Student: The target is large ribosomal subunit protein uL18 from Nitrosomonas.

Its sequence: MLLNTKQMRLRRAKATRIKIGNSRQFRLSVHKSNNHIYAQILDPSSNRVIVSASTVEAEVKKQYPSGGTIEAAKYVGHLVAKKSIESQIYEVAFDRSGFKYHGRIKALADAARSAGMKF

The starting minibinder: QTEREQQIDNLRIAIAAALDMAMDVLRREAGLEEEEEDEDGPVTAQQVIDQLEIVRQQALIILAQ

Predicted complex (target, then binder):
Amino acid sequence: MLLNTKQMRLRRAKATRIKIGNSRQFRLSVHKSNNHIYAQILDPSSNRVIVSASTVEAEVKKQYPSGGTIEAAKYVGHLVAKKSIESQIYEVAFDRSGFKYHGRIKALADAARSAGMKF
Amino acid sequence: QTEREQQIDNLRIAIAAALDMAMDVLRREAGLEEEEEDEDGPVTAQQVIDQLEIVRQQALIILAQ
Repeated sequence: MLLNTKQMRLRRAKATRIKIGNSRQFRLSVHKSNNHIYAQILDPSSNRVIVSASTVEAEVKKQYPSGGTIEAAKYVGHLVAKKSIESQIYEVAFDRSGFKYHGRIKALADAARSAGMKF
Repeated sequence: QTEREQQIDNLRIAIAAALDMAMDVLRREAGLEEEEEDEDGPVTAQQVIDQLEIVRQQALIILAQ
């Protein structure tokens, strides 16, 4: 009860730019392993994971039993973008987490852009 | 509740990523896998540590609710 009241006060103060004037972008953080790829949208102010998509999800495994492929990475890119847009997050900073922008990382990013994300 | 279930699912995936990446690093360092010429590069120990920090922060957020 009390926690929601504080959050609703912050929401009502939004006309005053009380959103802490925060202009930091959400991050699309991507990680991979030999067999899987993972994408997370992170809130810059709290480091909270807002949405995630990965080849380890049962929905993805049904369609892509082998999660270490370019095709699976493309699907995960579309999936994380869909979830992100449903959360009203359209523009992010792409964080390739030290991986090169190539291979599965590039495939995921290109698919997310195709699905409507900006970065 | 749907939002809390999403947070728990997000944490589960973050943990899976950290474990999966850690196992890749450990297998490679133990010589159980050949060094890969992966176009996007190999997983490093620092990347595992960074992902574990995300796990820690996400868990703390859930537990504070």

Tutor: All structures and binding outcomes here are computed predictions, not experimental measurements.

Student: What does I13T/E33S do to the binder?

Tutor: It is predicted to diminish binding. In the binder's first helix, I13 rests against the target's S52 and E57, while threonine only grazes that area. Binder loop residue 33 also loses its hydrogen bond to target N34, so either mutation could be responsible.

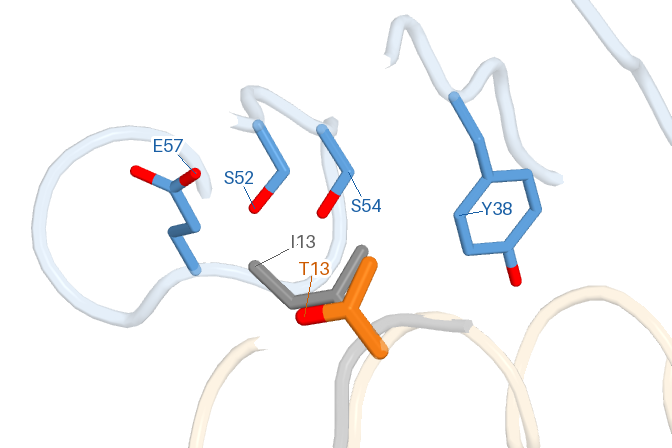
I13T beside target Y38, S52, S54 and E57, with the old side chain gray, the new one orange and target residues blue. Only one of the repeated predictions is pictured each time, with dashes for its possible hydrogen bonds; the text follows the consensus of the predictions, so the two can differ.

Student: And I13S alone?

Tutor: This is predicted to be harmful too. Serine loses the packing against target E57 and scarcely reaches S52, suggesting that the position needs a larger side chain.

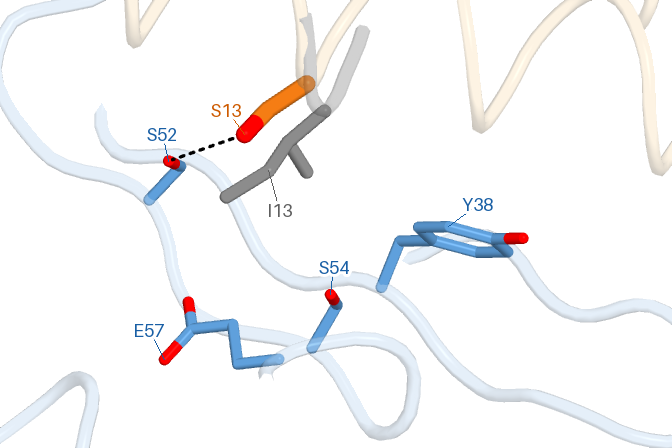
I13S near target Y38, S52, S54 and E57.

Student: What about I13Q?

Tutor: Predicted binding is about unchanged. Glutamine keeps the packing against target S52 and E57, and hydrogen bonds to both and to S54. Those bonds may only repay the cost of taking polar groups out of water. The starting design remains the parent.

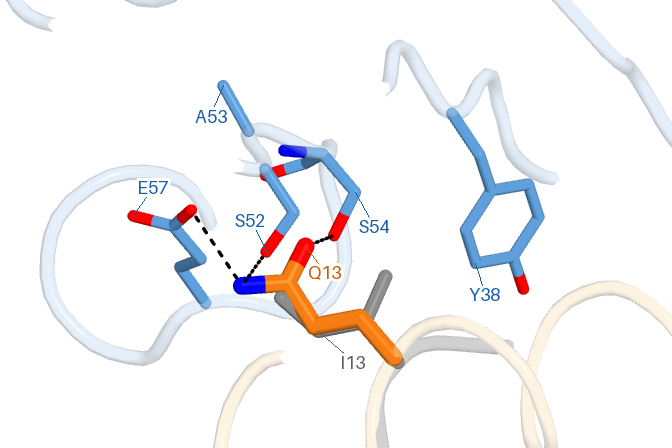
I13Q with target Y38, S52, A53, S54 and E57.

Student: How does D20L/Q58M fare?

Tutor: The pair is predicted to diminish binding. Binder D20 hydrogen bonds to target S33 and Y38, whereas leucine lies against H36. In the binder's second helix, M58 still touches target V49 but loses glutamine's bond to its backbone. Binder Q51 also lets go of target H31. The lost hydrogen bonds plausibly matter, though neither mutation can be singled out.

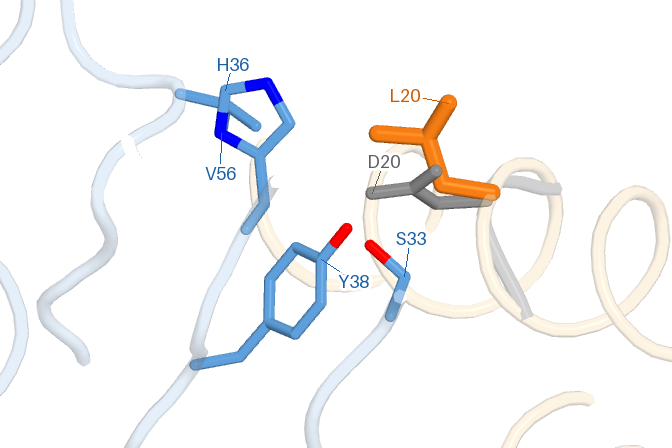
D20L near target S33, H36, Y38 and V56, with the old binder overlaid on the new pose.

Student: And Q47H?

Tutor: It is predicted to be harmless, with no gain to carry forward. Like glutamine, histidine at this second-helix position bonds to the backbone of target S97 and leans on F99, so it appears to do the same job.

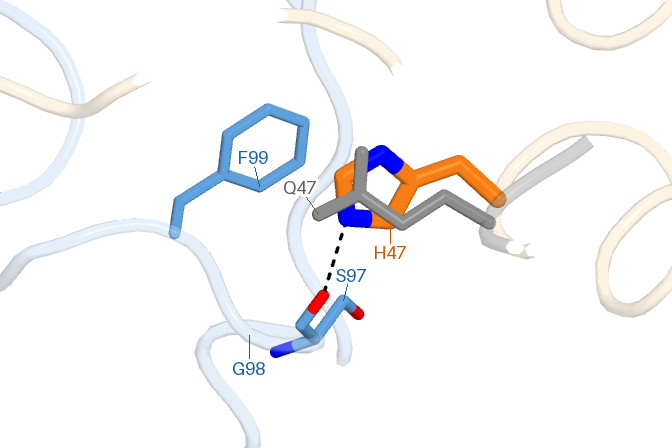
Q47H beside target S97, G98 and F99.

Student: What happens with D24E?

Tutor: This mutation is predicted to boost binding, and the variant becomes the parent. Both acids, on the first helix, touch target S33 and N34 and bond to the N34 backbone. Glutamate's extra carbon might ease the reach, but the contacts show no clear cause.

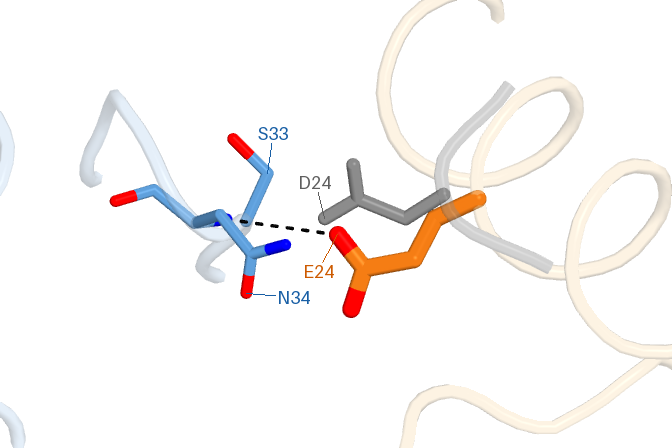
D24E with target S33 and N34.

Student: From that parent, what does E24S/Q51F do?

Tutor: It is predicted to be harmful. The short serine only brushes target N34. In the second helix, phenylalanine meets target H31 and Q40 without the hydrogen bonds glutamine makes to them. Binder N10 also loses its bonds to the backbone of target V49 and I50, although binder E3 gains a salt bridge to target R48. The two mutations' effects cannot be separated.

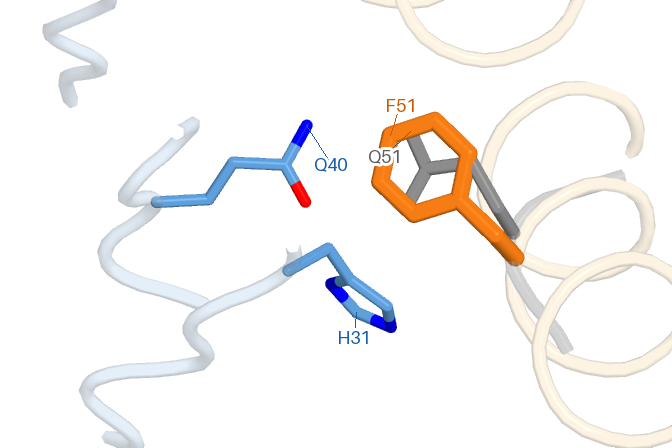
Q51F near target H31 and Q40, with the old binder superimposed on the new pose.

Student: And E37D?

Tutor: The prediction is neutral, and E37 stays. Neither acid in this binder loop keeps a lasting contact with the target.

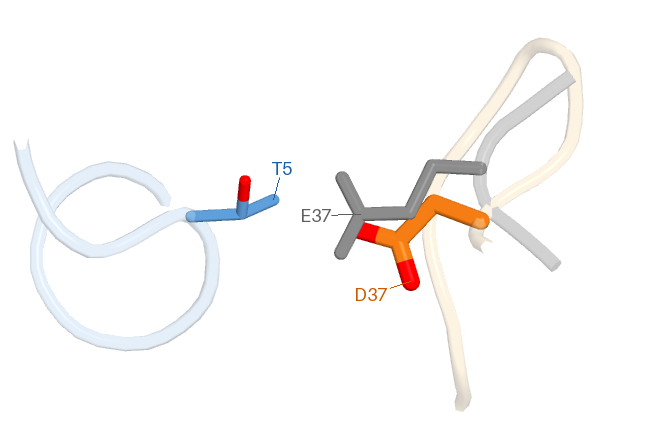
E37D and target T5, with the old binder overlaid on the new pose.

Student: What about A17M?

Tutor: It is predicted to be helpful, and joins D24E in the parent. Alanine, on the first helix, touches only target Y38, while methionine also reaches H31 and Q40. Its long, flexible side chain probably fills spare room over these target strands. Binder I13 adds contacts with target A53 and S54, and binder A16 with target V56. A few contacts go, including the bond from binder E24 to target N34.

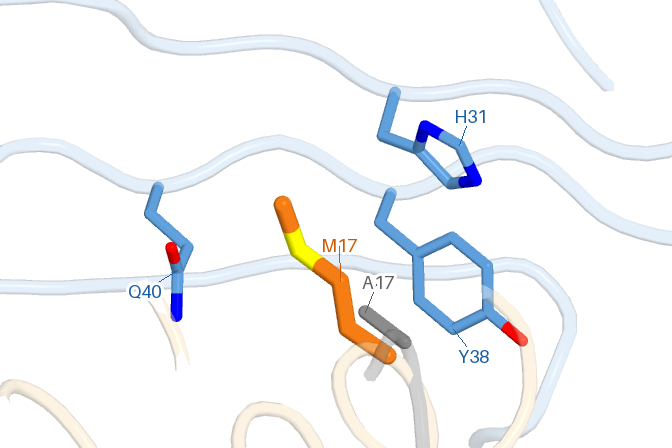
A17M against target H31, Y38 and Q40.

Student: How does Q51L compare with this parent?

Tutor: Leucine is predicted to diminish binding. Binder Q51 now only grazes target Q40, and leucine settles against target H31 instead. Elsewhere, binder I13 loses target S54, while binder E3 pairs with target R48. These mixed changes don't readily explain the result.

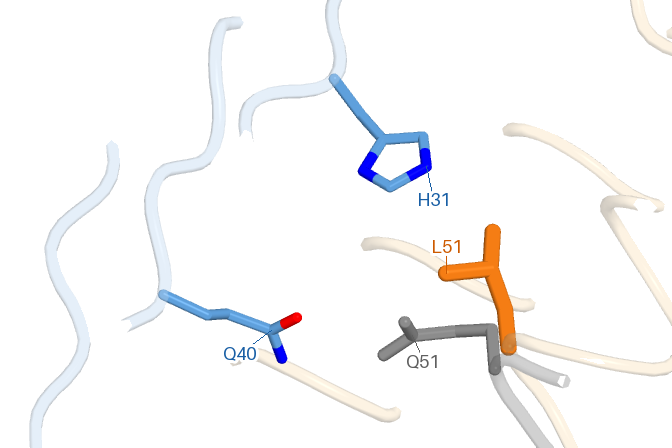
Q51L beside target H31 and Q40.

Student: And D40W?

Tutor: Predicted binding holds about level, so the parent stays. In the binder's loop, D40 forms a salt bridge with target K32, touches F99 and bonds to the K100 backbone. Tryptophan gives up both polar links and lies against K32 and F99, where its broad ring may compensate.

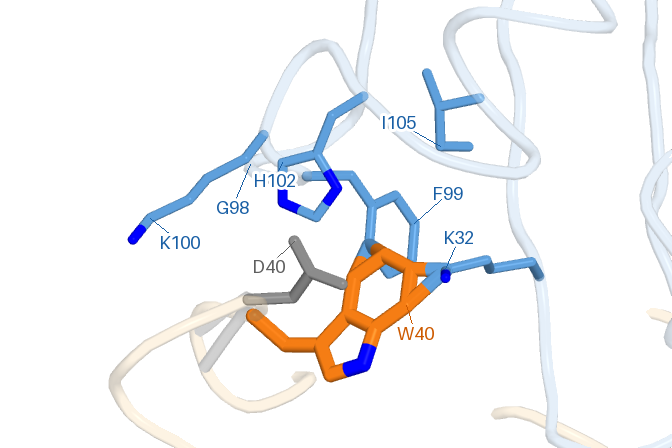
D40W among target K32, G98, F99, K100, H102 and I105.

Student: What does N10S/A14S do?

Tutor: Together these first-helix mutations are predicted to be harmful. Binder N10 bonds to the backbone of target V49, I50 and S52 and nestles against V49 and V51. Serine keeps only a bond to the S52 side chain. Binder S14 gains a bond to target Q40, which alanine hardly reaches, but binder Q58 loses its bond to target V49. Losing asparagine's amide, which both donates and accepts hydrogen bonds, is a likely cause, though no variant isolates it.

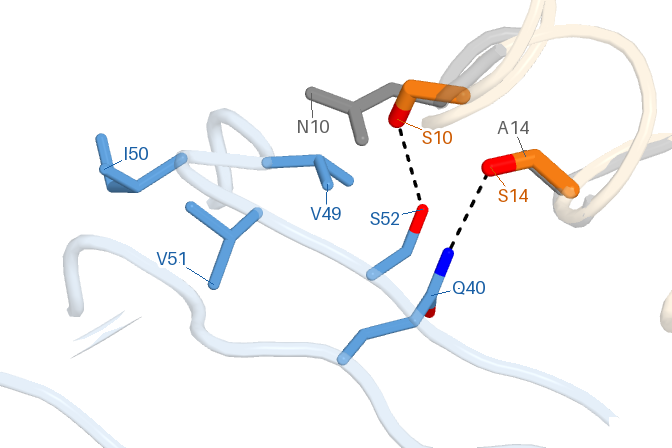
N10S/A14S with target Q40, V49, I50, V51 and S52.

Student: What about I13Q on the current parent?

Tutor: Here it is predicted to diminish binding. Glutamine again bonds to target S52, S54 and E57, but it now replaces an isoleucine that also packs against A53 and S54, so there may be more to lose. Binder D9 also comes near the like-charged target E57, while binder D50 gains a salt bridge to target R17. A mutation's effect can depend on its parent.

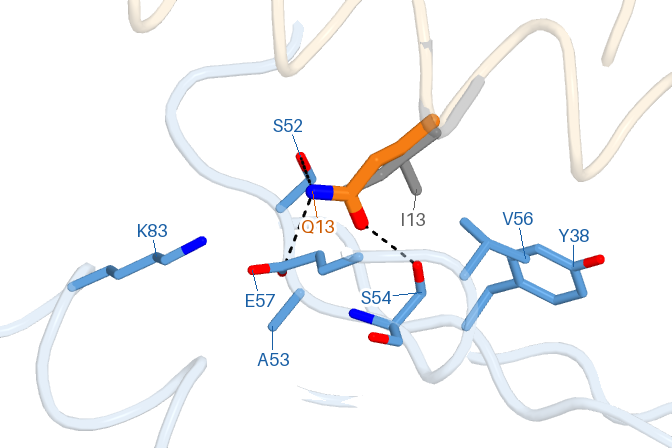
I13Q amid target Y38, S52, A53, S54, V56 and E57.

Student: And M17I/Q51H?

Tutor: This variant is predicted to diminish binding sharply. Isoleucine still touches target H31, Y38 and Q40, and histidine, like glutamine, just skims Q40. However, binder N10, A16 and M21 lose their packing against target V51, V56 and H31, respectively. Binder I13 and A16 pick up target Y38, and binder D9 nears target E57. Branched isoleucine may seat the helix differently, but histidine could contribute too.

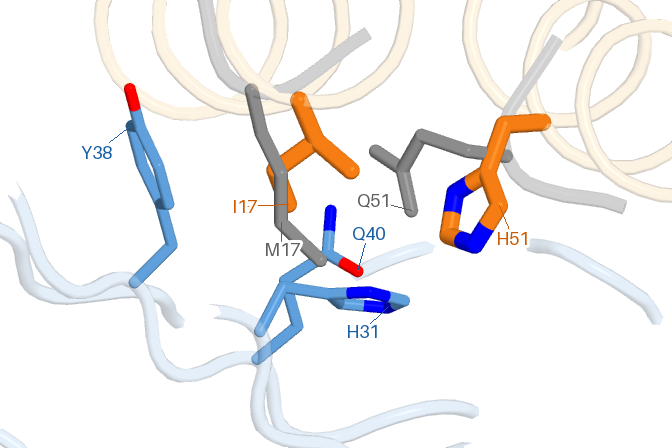
M17I/Q51H near target H31, Y38 and Q40.

Student: How about D40L?

Tutor: It is predicted to be harmless, though it isn't kept. Leucine loses the links to target K32 and K100 and only brushes F99. Binder E39 and Q47 also lose their bonds to target H102 and S97, respectively. This patch apparently contributes less than its contacts suggest.

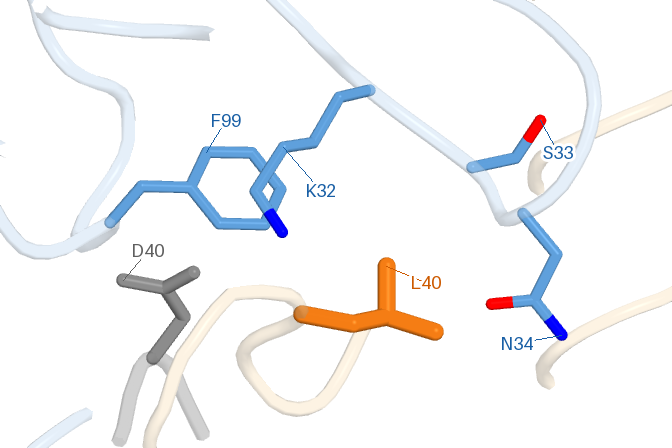
D40L near target K32, S33, N34 and F99, with the old binder superimposed on the new pose.

Student: And V43P/Q57L?

Tutor: The pair is predicted to boost binding, and both are kept. Binder loop residue 43 only grazes target H31, before and after. In the second helix, Q57 touches target N47, whereas leucine rests against R48. Proline may stiffen the loop, and leucine may suit arginine's hydrocarbon stem, but neither can take the credit alone.

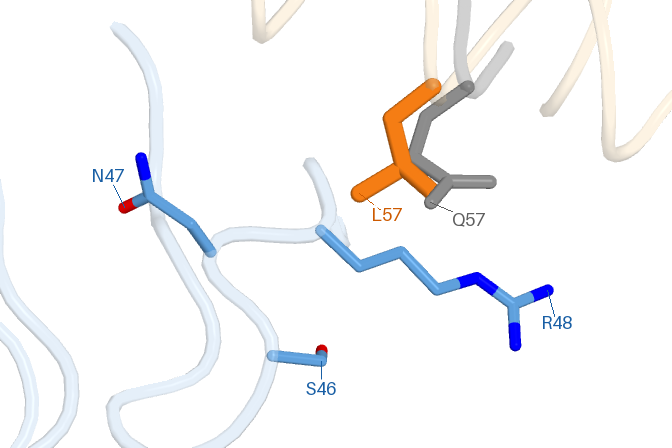
Q57L beside target S46, N47 and R48.

Student: Which design is best overall?

Tutor: The one carrying A17M/D24E/V43P/Q57L, which is predicted to bind far better than the start, with a confidently modelled interface.

Its sequence: QTEREQQIDNLRIAIAMALDMAMEVLRREAGLEEEEEDEDGPPTAQQVIDQLEIVRLQALIILAQ

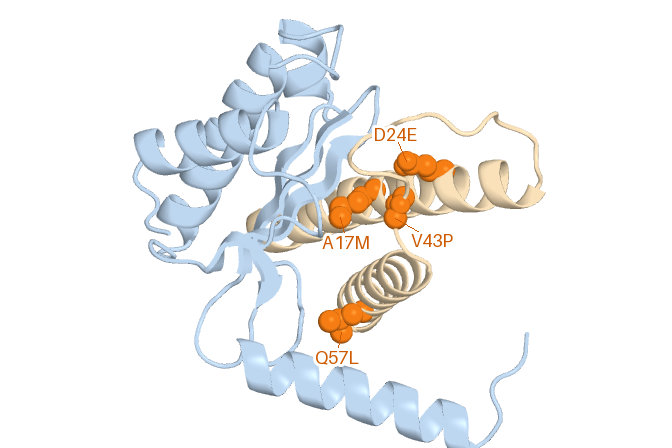
The final complex, with the target pale blue, the binder pale orange and side chains that differ from the start as orange spheres.

Student: So what does this target want from a binder?

Tutor: The predictions favor nonpolar packing over the target's strands: a long, flexible M17 against target H31, Y38 and Q40, and I13 against target S52, A53, S54 and E57. They also favor keeping polar partners alongside, with the amides of binder N10 and Q58 at the backbone around target V49, and binder D20 at target S33 and Y38. The evidence for those three comes from paired mutations. On the binder, glutamate is preferred to aspartate at 24, and P43 with L57 is favored as a pair, while 37, 40 and 47 tolerate the replacements tried. The predictions argue against shrinking residue 13, replacing Q51, especially as M17I/Q51H, or assuming that extra hydrogen bonds will beat a well-fitted nonpolar side chain.